The target was the phage tail assembly chaperone protein (E, or 41 or 14) from Gammaproteobacteria.

Target sequence: MSDASGKAVVTVGKGDSAWDVVVSELTVAQMRQVMLNNPWPGEEASEEDLVHYQLDNFLFEDCRLCDLSVIAGLDKAKLSTLTGSDLRKILAKAKELNPDFFGALGRIQGARKSF

Starting minibinder sequence: QMYYLMFLSRRQRREAKRFLRRFLPFLDRQLRRFLRDNPGDEAARRRFRRRHRRMKRMVREMIRFLEELD

Co-folded model of the target and the binder:
């Protein structure tokens, strides 16, 4: 169910535990929120804090978990209950609804000369 | 991964670079710990090495991107 409304439903979970995630097109305000949300660990960060940073920012090459949180309307605790396959479904739909957000940044990365 | 870096202030870019440079040796420690703890599982060791290399490449790209914005 993906149309011009800027929202789509992704079913996650299995069997009787299945439930629906509403994935949205980001508004400009939400894009600013995502871009300005930059929770760098402090100098006194523990190794556990660095692992959390690693998972939040490097689980997927093109998206942070905090970005999916905004797009899917789920807090990070709820996202953490999902499998990698469920998260990949959500990300795929997020990319369909937000092609300019994901596409433009991908083109910038691919066009850089020093790489 | 680099889309949010474009919107950092100059101060925030310095802080980000400082953190990312600290993050690189953390990744190396993580690899060494994994290899020490998994001496006989060559498939897992190869996968972890590949992930480690990819992640360091991404972090280095983030640092270079921040340096170009300065």
């Amino acid at each position: 169910m993906s149309d011009a409304s800027g929202k789509a439903v992704v079913t996650v979970g299995k069997g009787d535990s299945a439930w629906d995630v509403v994935v949205s097109e980001l508004t400009v305000a939400q894009m600013r929120q995502v871009m300005l949300n930059n929770p760098w660990p402090g100098e006194e960060a523990s190794e556990e804090d660095l692992v959390h940073y690693q998972l939040d920012n490097f689980l997927f090459e093109d998206c942070r978990l905090c970005d999916l949180s905004v797009i899917a309307g789920l807090d990070k605790a709820k996202l953490s209950t999902l499998t990698g396959s469920d998260l990949r479904k959500i990300l795929a739909k997020a990319k369909e609804l937000n092609p300019d957000f994901f596409g433009a940044l991908g083109r910038i990365q691919g066009a850089r000369k020093s790489f | 991964q680099m889309y949010y870096l474009m919107f950092l202030s100059r101060r925030q870019r310095r802080e980000a670079k400082r953190f990312l440079r600290r993050f690189l040796p953390f990744l190396d420690r993580q690899l060494r710990r994994f290899l020490r703890d998994n001496p006989g599982d060559e498939a897992a060791r190869r996968r972890f090495r590949r992930r480690h290399r990819r992640m360091k490449r991404m972090v280095r790209e983030m640092i270079r991107f921040l340096e170009e914005l300065d």

All structures and changes in binding described here were predicted by computation, not measured.

The first mutant changed binder Phe19 to Met in helix 1, where the ring had rested against the target's Trp40, Pro41, Leu50 and Tyr53. Introduced into the parent sequence, the mutation produced a loss in predicted binding and was dropped. The mutant could not be placed reliably on the target, perhaps because a flexible chain covered this hydrophobic patch less well than a flat ring.

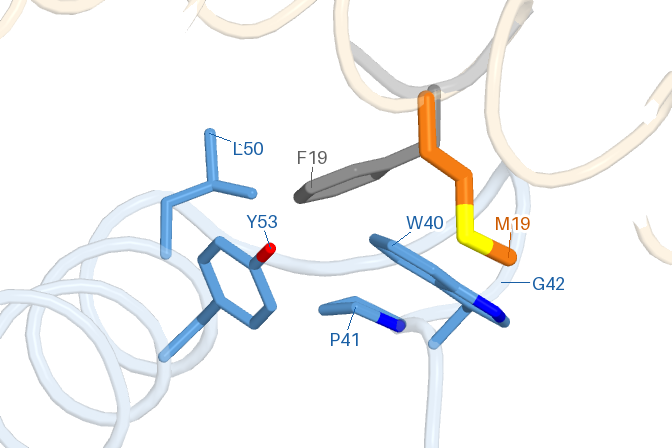
Phe19 to Met laid onto the parent's pose, with the old side chain in gray, the new one in orange, and target Trp40, Pro41, Leu50 and Tyr53 in blue. Dashes in these pictures mark polar contacts in a single prediction; the discussion ignores those that don't recur across predictions.

One turn along, binder Phe23, which touched target Tyr53, Gln54 and Phe58, was changed to Trp. When this mutation was introduced, the modelled complex was weaker, so Phe23 stayed. No dependable binding arrangement emerged. The larger indole may have been hard to fit against the target helix.

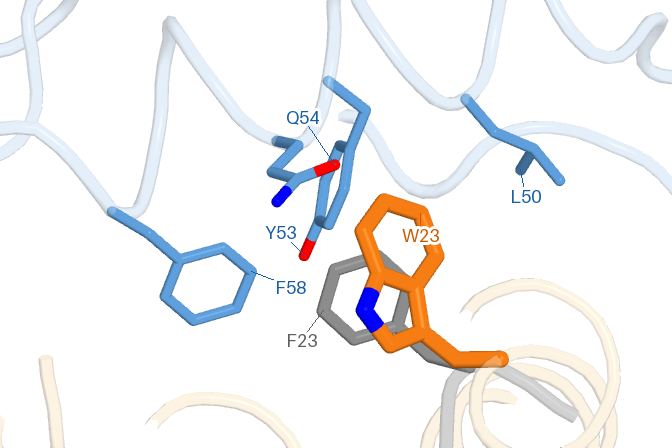
Phe23 to Trp, with target Leu50, Tyr53, Gln54 and Phe58.

The next mutant combined Phe26 to Met, Arg64 to Pro and Glu68 to Gln in the binder. Phe26 had lain against target Glu47, Leu50 and Val51, Glu68 had formed a salt bridge with target Arg112, and Arg64 had no consistent partner. Honestly, the prediction looked like a step backward, and the mutant was set aside. Its position on the target was uncertain. Losing the ring, losing the charge or putting proline into helix 2 could each have contributed.

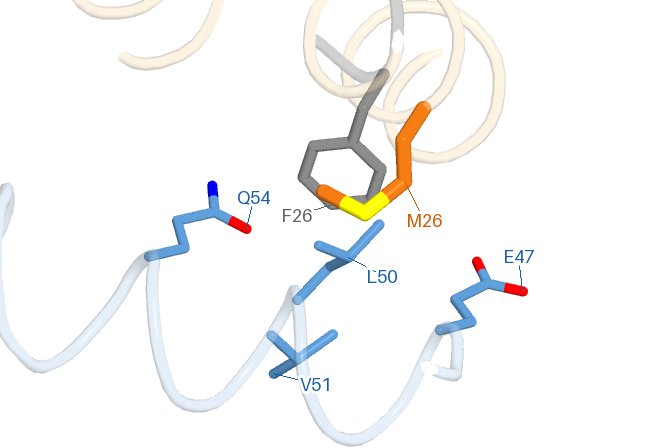
Phe26 to Met, with target Glu47, Leu50, Val51 and Gln54.

Leu5 to Ile, Phe7 to Glu and Met62 to Leu replaced binder residues that touched target Trp40, Met35 and Phe58, respectively. Together they reduced computed binding and were not kept. The new contacts could not be assigned. A carboxylate beside the nonpolar Met35 was a plausible liability, but it was not tested alone.

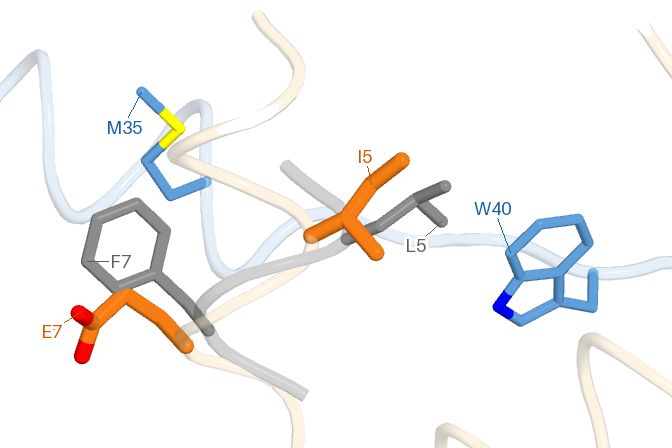
Phe7 to Glu and Leu5 to Ile laid onto the parent's pose, with target Met35 and Trp40.

Phe19 to Tyr added a hydroxyl to the binder ring that sat among target Trp40, Pro41, Leu50 and Tyr53. With it, the predicted complex was weaker, and Phe19 was retained. The model gave no trustworthy placement. Alongside the Met result, this suggested that the site preferred a ring with no polar tip to bury.

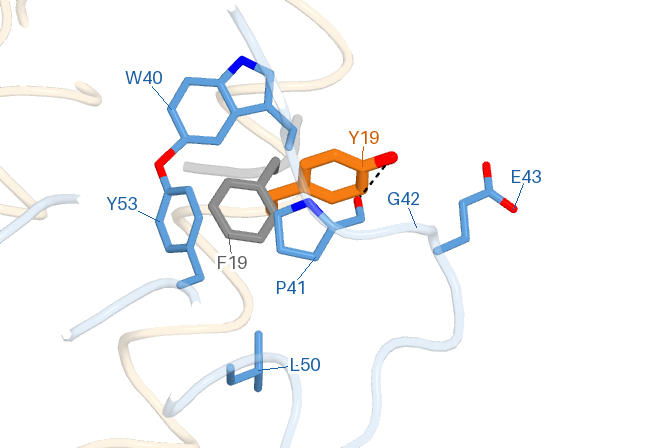
Phe19 to Tyr, with target Trp40, Pro41, Gly42, Glu43, Leu50 and Tyr53.

Binder Arg64, which made no lasting contact with the target, was then changed to Trp. In the prediction this mutant looked like a wash, and the parent sequence stood. The indole reached target Arg112 and Phe115, but those contacts may have been too peripheral to matter.

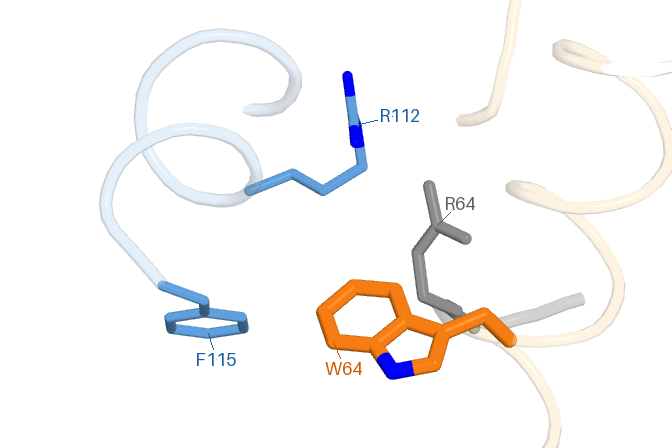
Binder Arg64 to Trp, with target Arg112 and Phe115.

Another mutant carried Tyr3 to Ile, Arg18 to Asn and Gln30 to Ser. Binder Tyr3 had hydrogen bonded to target Asp67 and touched Leu105, Arg18 had grazed target Glu43, and Gln30 had hydrogen bonded to target Gln54. Introduced into the parent sequence, the set produced a loss in predicted binding and was discarded. The geometry of the complex was unresolved. Ile lacks a hydroxyl and Ser has less reach than Gln, so either hydrogen bond might have been missed.

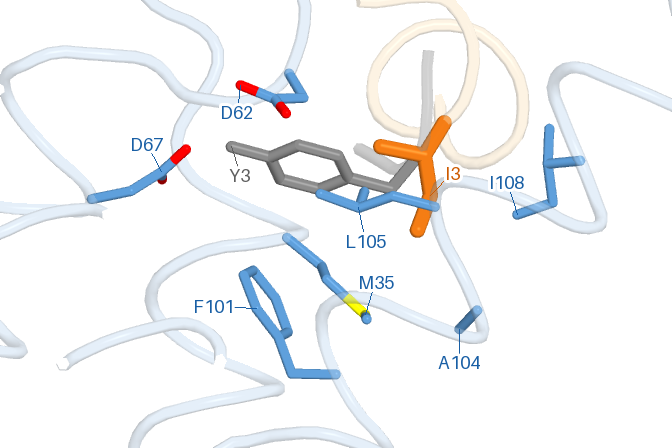
Tyr3 to Ile, with nearby target residues including Met35, Asp67, Phe101 and Leu105.

Phe23 to Tyr altered the binder ring facing target Tyr53, Gln54 and Phe58. When it was introduced, the modelled complex was about as tight as before, and it was not adopted. The tyrosine hydrogen bonded to target Gln54 and the Leu50 backbone, and binder Arg51 also bonded to Gln54. However, binder Arg22 lost its bonds to the target backbone at Glu43 and Ala45, and binder Phe26 left target Val51. The gains and losses may have cancelled.

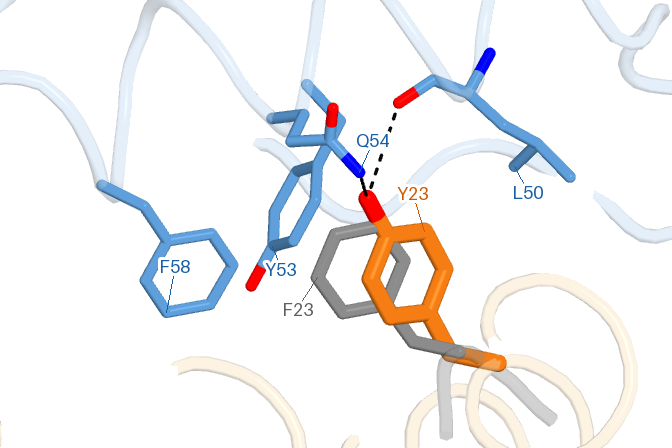
Phe23 to Tyr, with target Leu50, Tyr53, Gln54 and Phe58.

In helix 2, binder Met55, which leaned on target Gln54 and Phe58, was changed to His. This mutant looked like a large improvement in predicted binding and became the parent sequence. His55 kept both contacts and added hydrogen bonds to Gln54 and the Phe58 backbone. Binder Arg54 also bonded to that backbone and Arg57 formed a salt bridge with target Glu61, although Arg22 lost its bonds to target Glu43 and Ala45. The imidazole probably suited the site because it could pack while satisfying polar groups that Met could not.

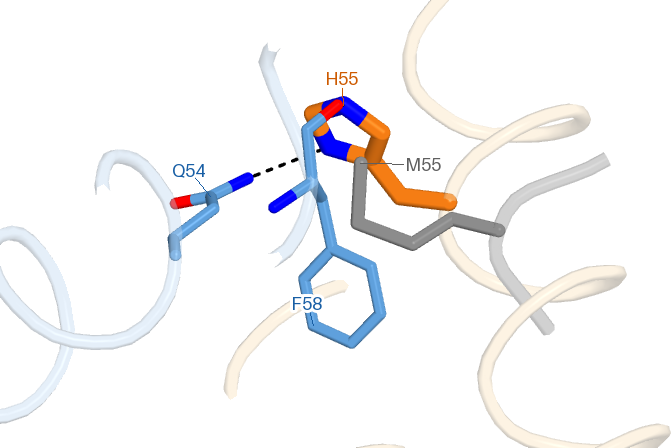
Met55 to His, with target Gln54 and Phe58.

Ala16 to Met lengthened a binder side chain in helix 1 that touched target Trp40. Introduced into the new parent sequence, it produced a gain in computed binding and was carried forward. Met16 still met Trp40, presumably covering more of the indole. In the binder's N-terminal loop, Tyr3 and Phe7 gained contacts with target Met35 and Leu36, respectively, and the Tyr4 backbone hydrogen bonded to target Asn38. Binder Gln1 let go of target Asn57 and Glu61, and Tyr3 lost its packing against target Asp67.

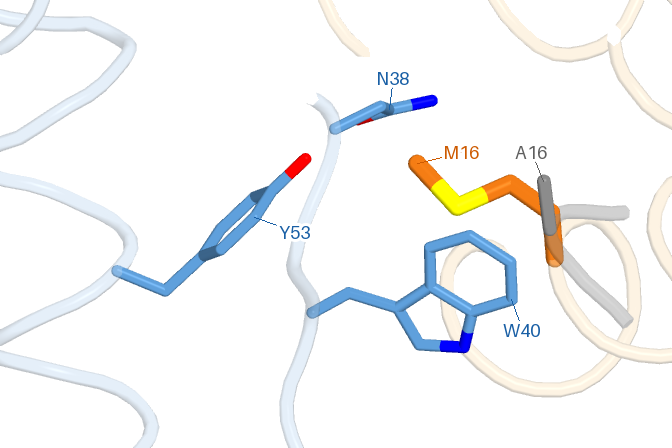
Ala16 to Met, with target Asn38, Trp40 and Tyr53.

Gln1 to Pro, Phe23 to Met and Glu68 to Asp came together. In this parent, binder Gln1 touched target Asp62, Phe23 touched target Leu50, Tyr53, Gln54 and Phe58, and Glu68 paired with target Arg112. When they were introduced, the predicted complex was tighter, and all three joined the parent sequence. Pro1 only brushed target Leu105 and Gln109, Met23 kept Leu50 and Phe58, and Asp68 scarcely reached Arg112. Binder Gln12 and Leu27 newly met target Trp40 and Gln54, respectively. The sparser contacts at the mutated sites did not explain the gain, and no single mutation could be credited.

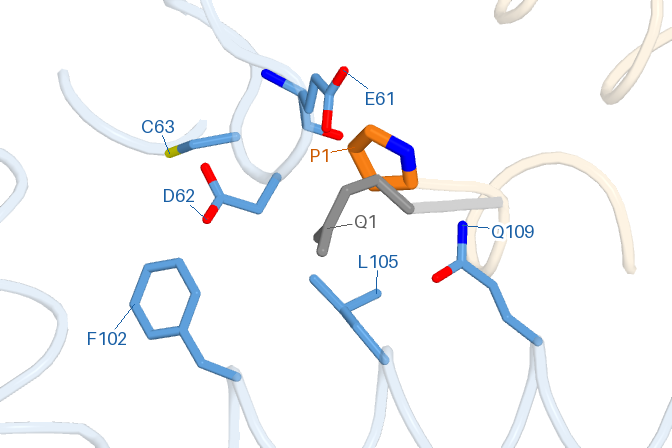
Gln1 to Pro, with target residues including Glu61, Asp62, Leu105 and Gln109.

The following mutant combined Met16 to Tyr, Arg22 to Ser and Met58 to Leu. Binder Met16 had rested on target Trp40, Arg22 was again bonded to the target backbone at Glu43 and Ala45, and Met58 had touched target Phe58 and Glu61. Honestly, the prediction looked like a long step backward, and the parent sequence was kept. No reliable complex was obtained. Crowding near Trp40 and loss of the arginine's hydrogen bonds were both possible causes.

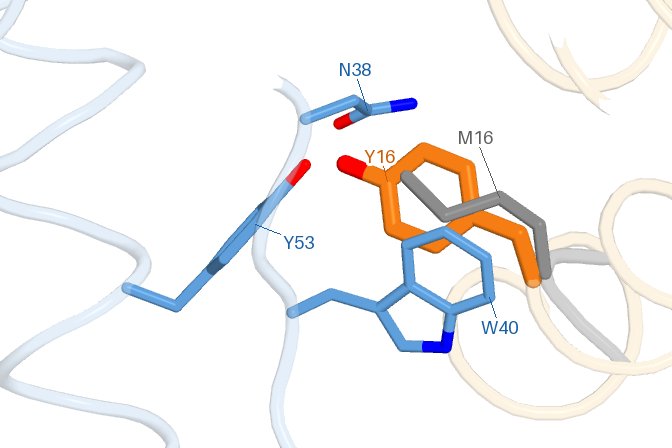
Met16 to Tyr laid onto the parent's pose, with target Asn38, Trp40 and Tyr53.

Met16 to Ala restored the binder's original residue opposite target Trp40. In the parent sequence it produced a large loss in predicted binding, so Met16 stayed. Ala still touched Trp40, but binder Tyr3 lost target Met35 and Tyr4 lost target Asn38, while the first binder residues found contacts with target Arg64 and Gln109. This suggested that Met16 helped to seat the loop as well as covering Trp40.

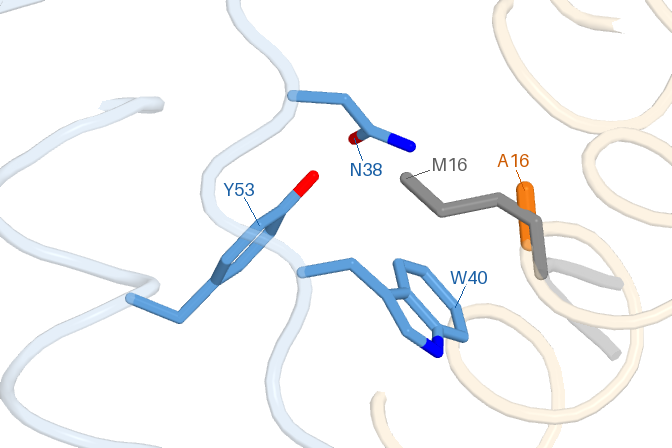
Met16 to Ala, with target Asn38, Trp40 and Tyr53.

Tyr4 to Gln, Met16 to Tyr and Met58 to Tyr were made together. Binder Tyr4 had lain against target Asn38 and Arg64, with a backbone hydrogen bond to Asn38. Met16 had touched target Trp40, and Met58 target Phe58 and Glu61. With these mutations the modelled complex was much weaker, and none was kept. Gln4 hydrogen bonded to target Arg64 and the Val34 and Asn37 backbone, Tyr16 bonded to target Tyr53, and Tyr58 retained only Phe58. Binder Leu27 and Arg54 lost their contacts with target Gln54 and Glu61, respectively. The new hydrogen bonds apparently did not make up for disturbed packing, though the cause could not be isolated.

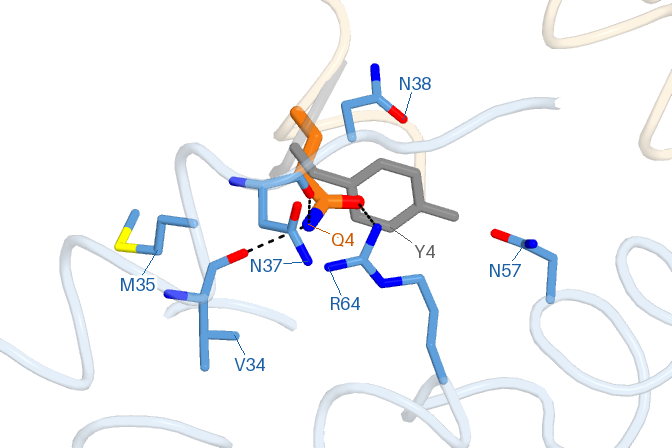
Tyr4 to Gln, with target Val34, Met35, Asn37, Asn38 and Arg64.

Binder Met16, against target Trp40, was next changed to Trp alone. In the prediction this mutant looked like a major setback, and it was dropped. The new indole touched target Trp40 and Tyr53, and binder Glu15 reached Trp40, but binder Leu8 and Gln12 came off Trp40 and Tyr3 left target Phe101. A bulky, rigid ring probably displaced neighbors that the flexible Met had accommodated.

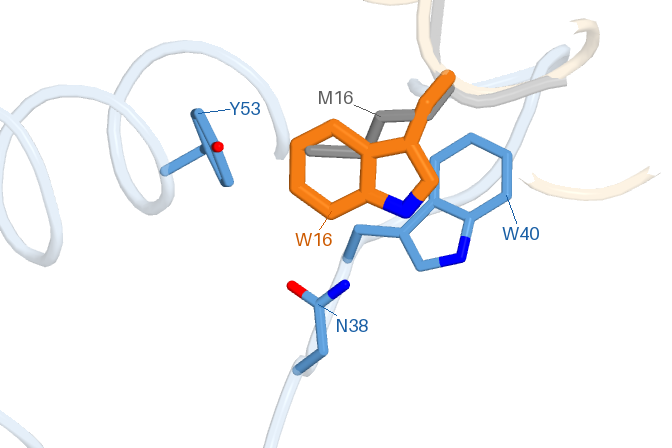
Met16 to Trp, with target Asn38, Trp40 and Tyr53.

Tyr4 to Arg replaced the binder loop ring lying against target Asn38 and Arg64. Introduced into the parent sequence, it lowered computed binding and was not retained. Arg4 formed a salt bridge with target Asp67 and a hydrogen bond to the Val34 backbone, but sat close to the positive charge of target Arg64. Binder Tyr3 also lost target Val34 and Phe101. Repulsion and poorer loop packing likely outweighed the new bonds.

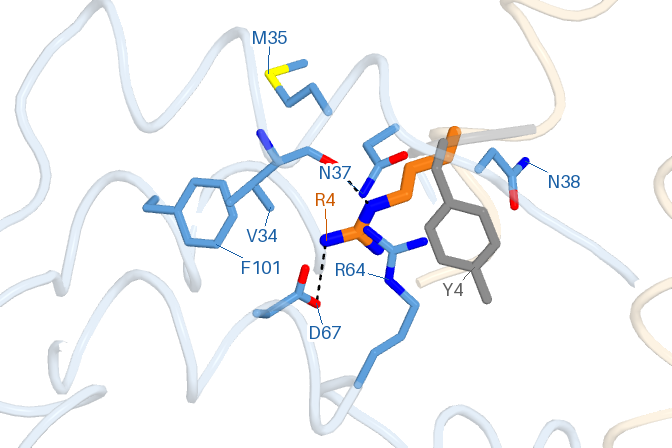
Tyr4 to Arg, with target residues including Val34, Asn38, Arg64 and Asp67.

The best design carried Gln1 to Pro, Ala16 to Met, Phe23 to Met, Met55 to His and Glu68 to Asp. It was predicted to bind far better than the start, and its interface was modelled with confidence.

Final sequence: PMYYLMFLSRRQRREMKRFLRRMLPFLDRQLRRFLRDNPGDEAARRRFRRRHRRHKRMVREMIRFLEDLD

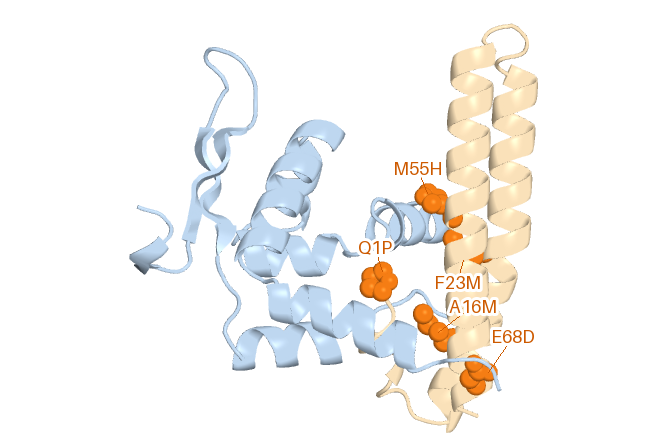
The whole final complex, with the target in pale blue, the binder in pale orange and side chains that differ from the start as orange spheres.

Overall, the predictions favored closely fitted hydrophobic side chains around target Trp40, Leu50 and Phe58. On the binder, that meant Phe at position 19 rather than Met or Tyr, and Met at 16, where Ala seemed too small and Trp too bulky. Position 23 accepted Phe, Tyr or, alongside other mutations, Met, but not Trp. At 55 the predictions strongly favored His, which both packed and hydrogen bonded at target Gln54 and Phe58.

The favored design also kept its aromatic loop residues Tyr3, Tyr4 and Phe7, along with Phe26 and the arginines facing target Glu43, Glu47 and Glu61, although of these only Tyr4 was mutated alone. The predictions argued against a positive charge at binder position 4, beside target Arg64, and against adding bulk or polar contacts at the expense of existing packing.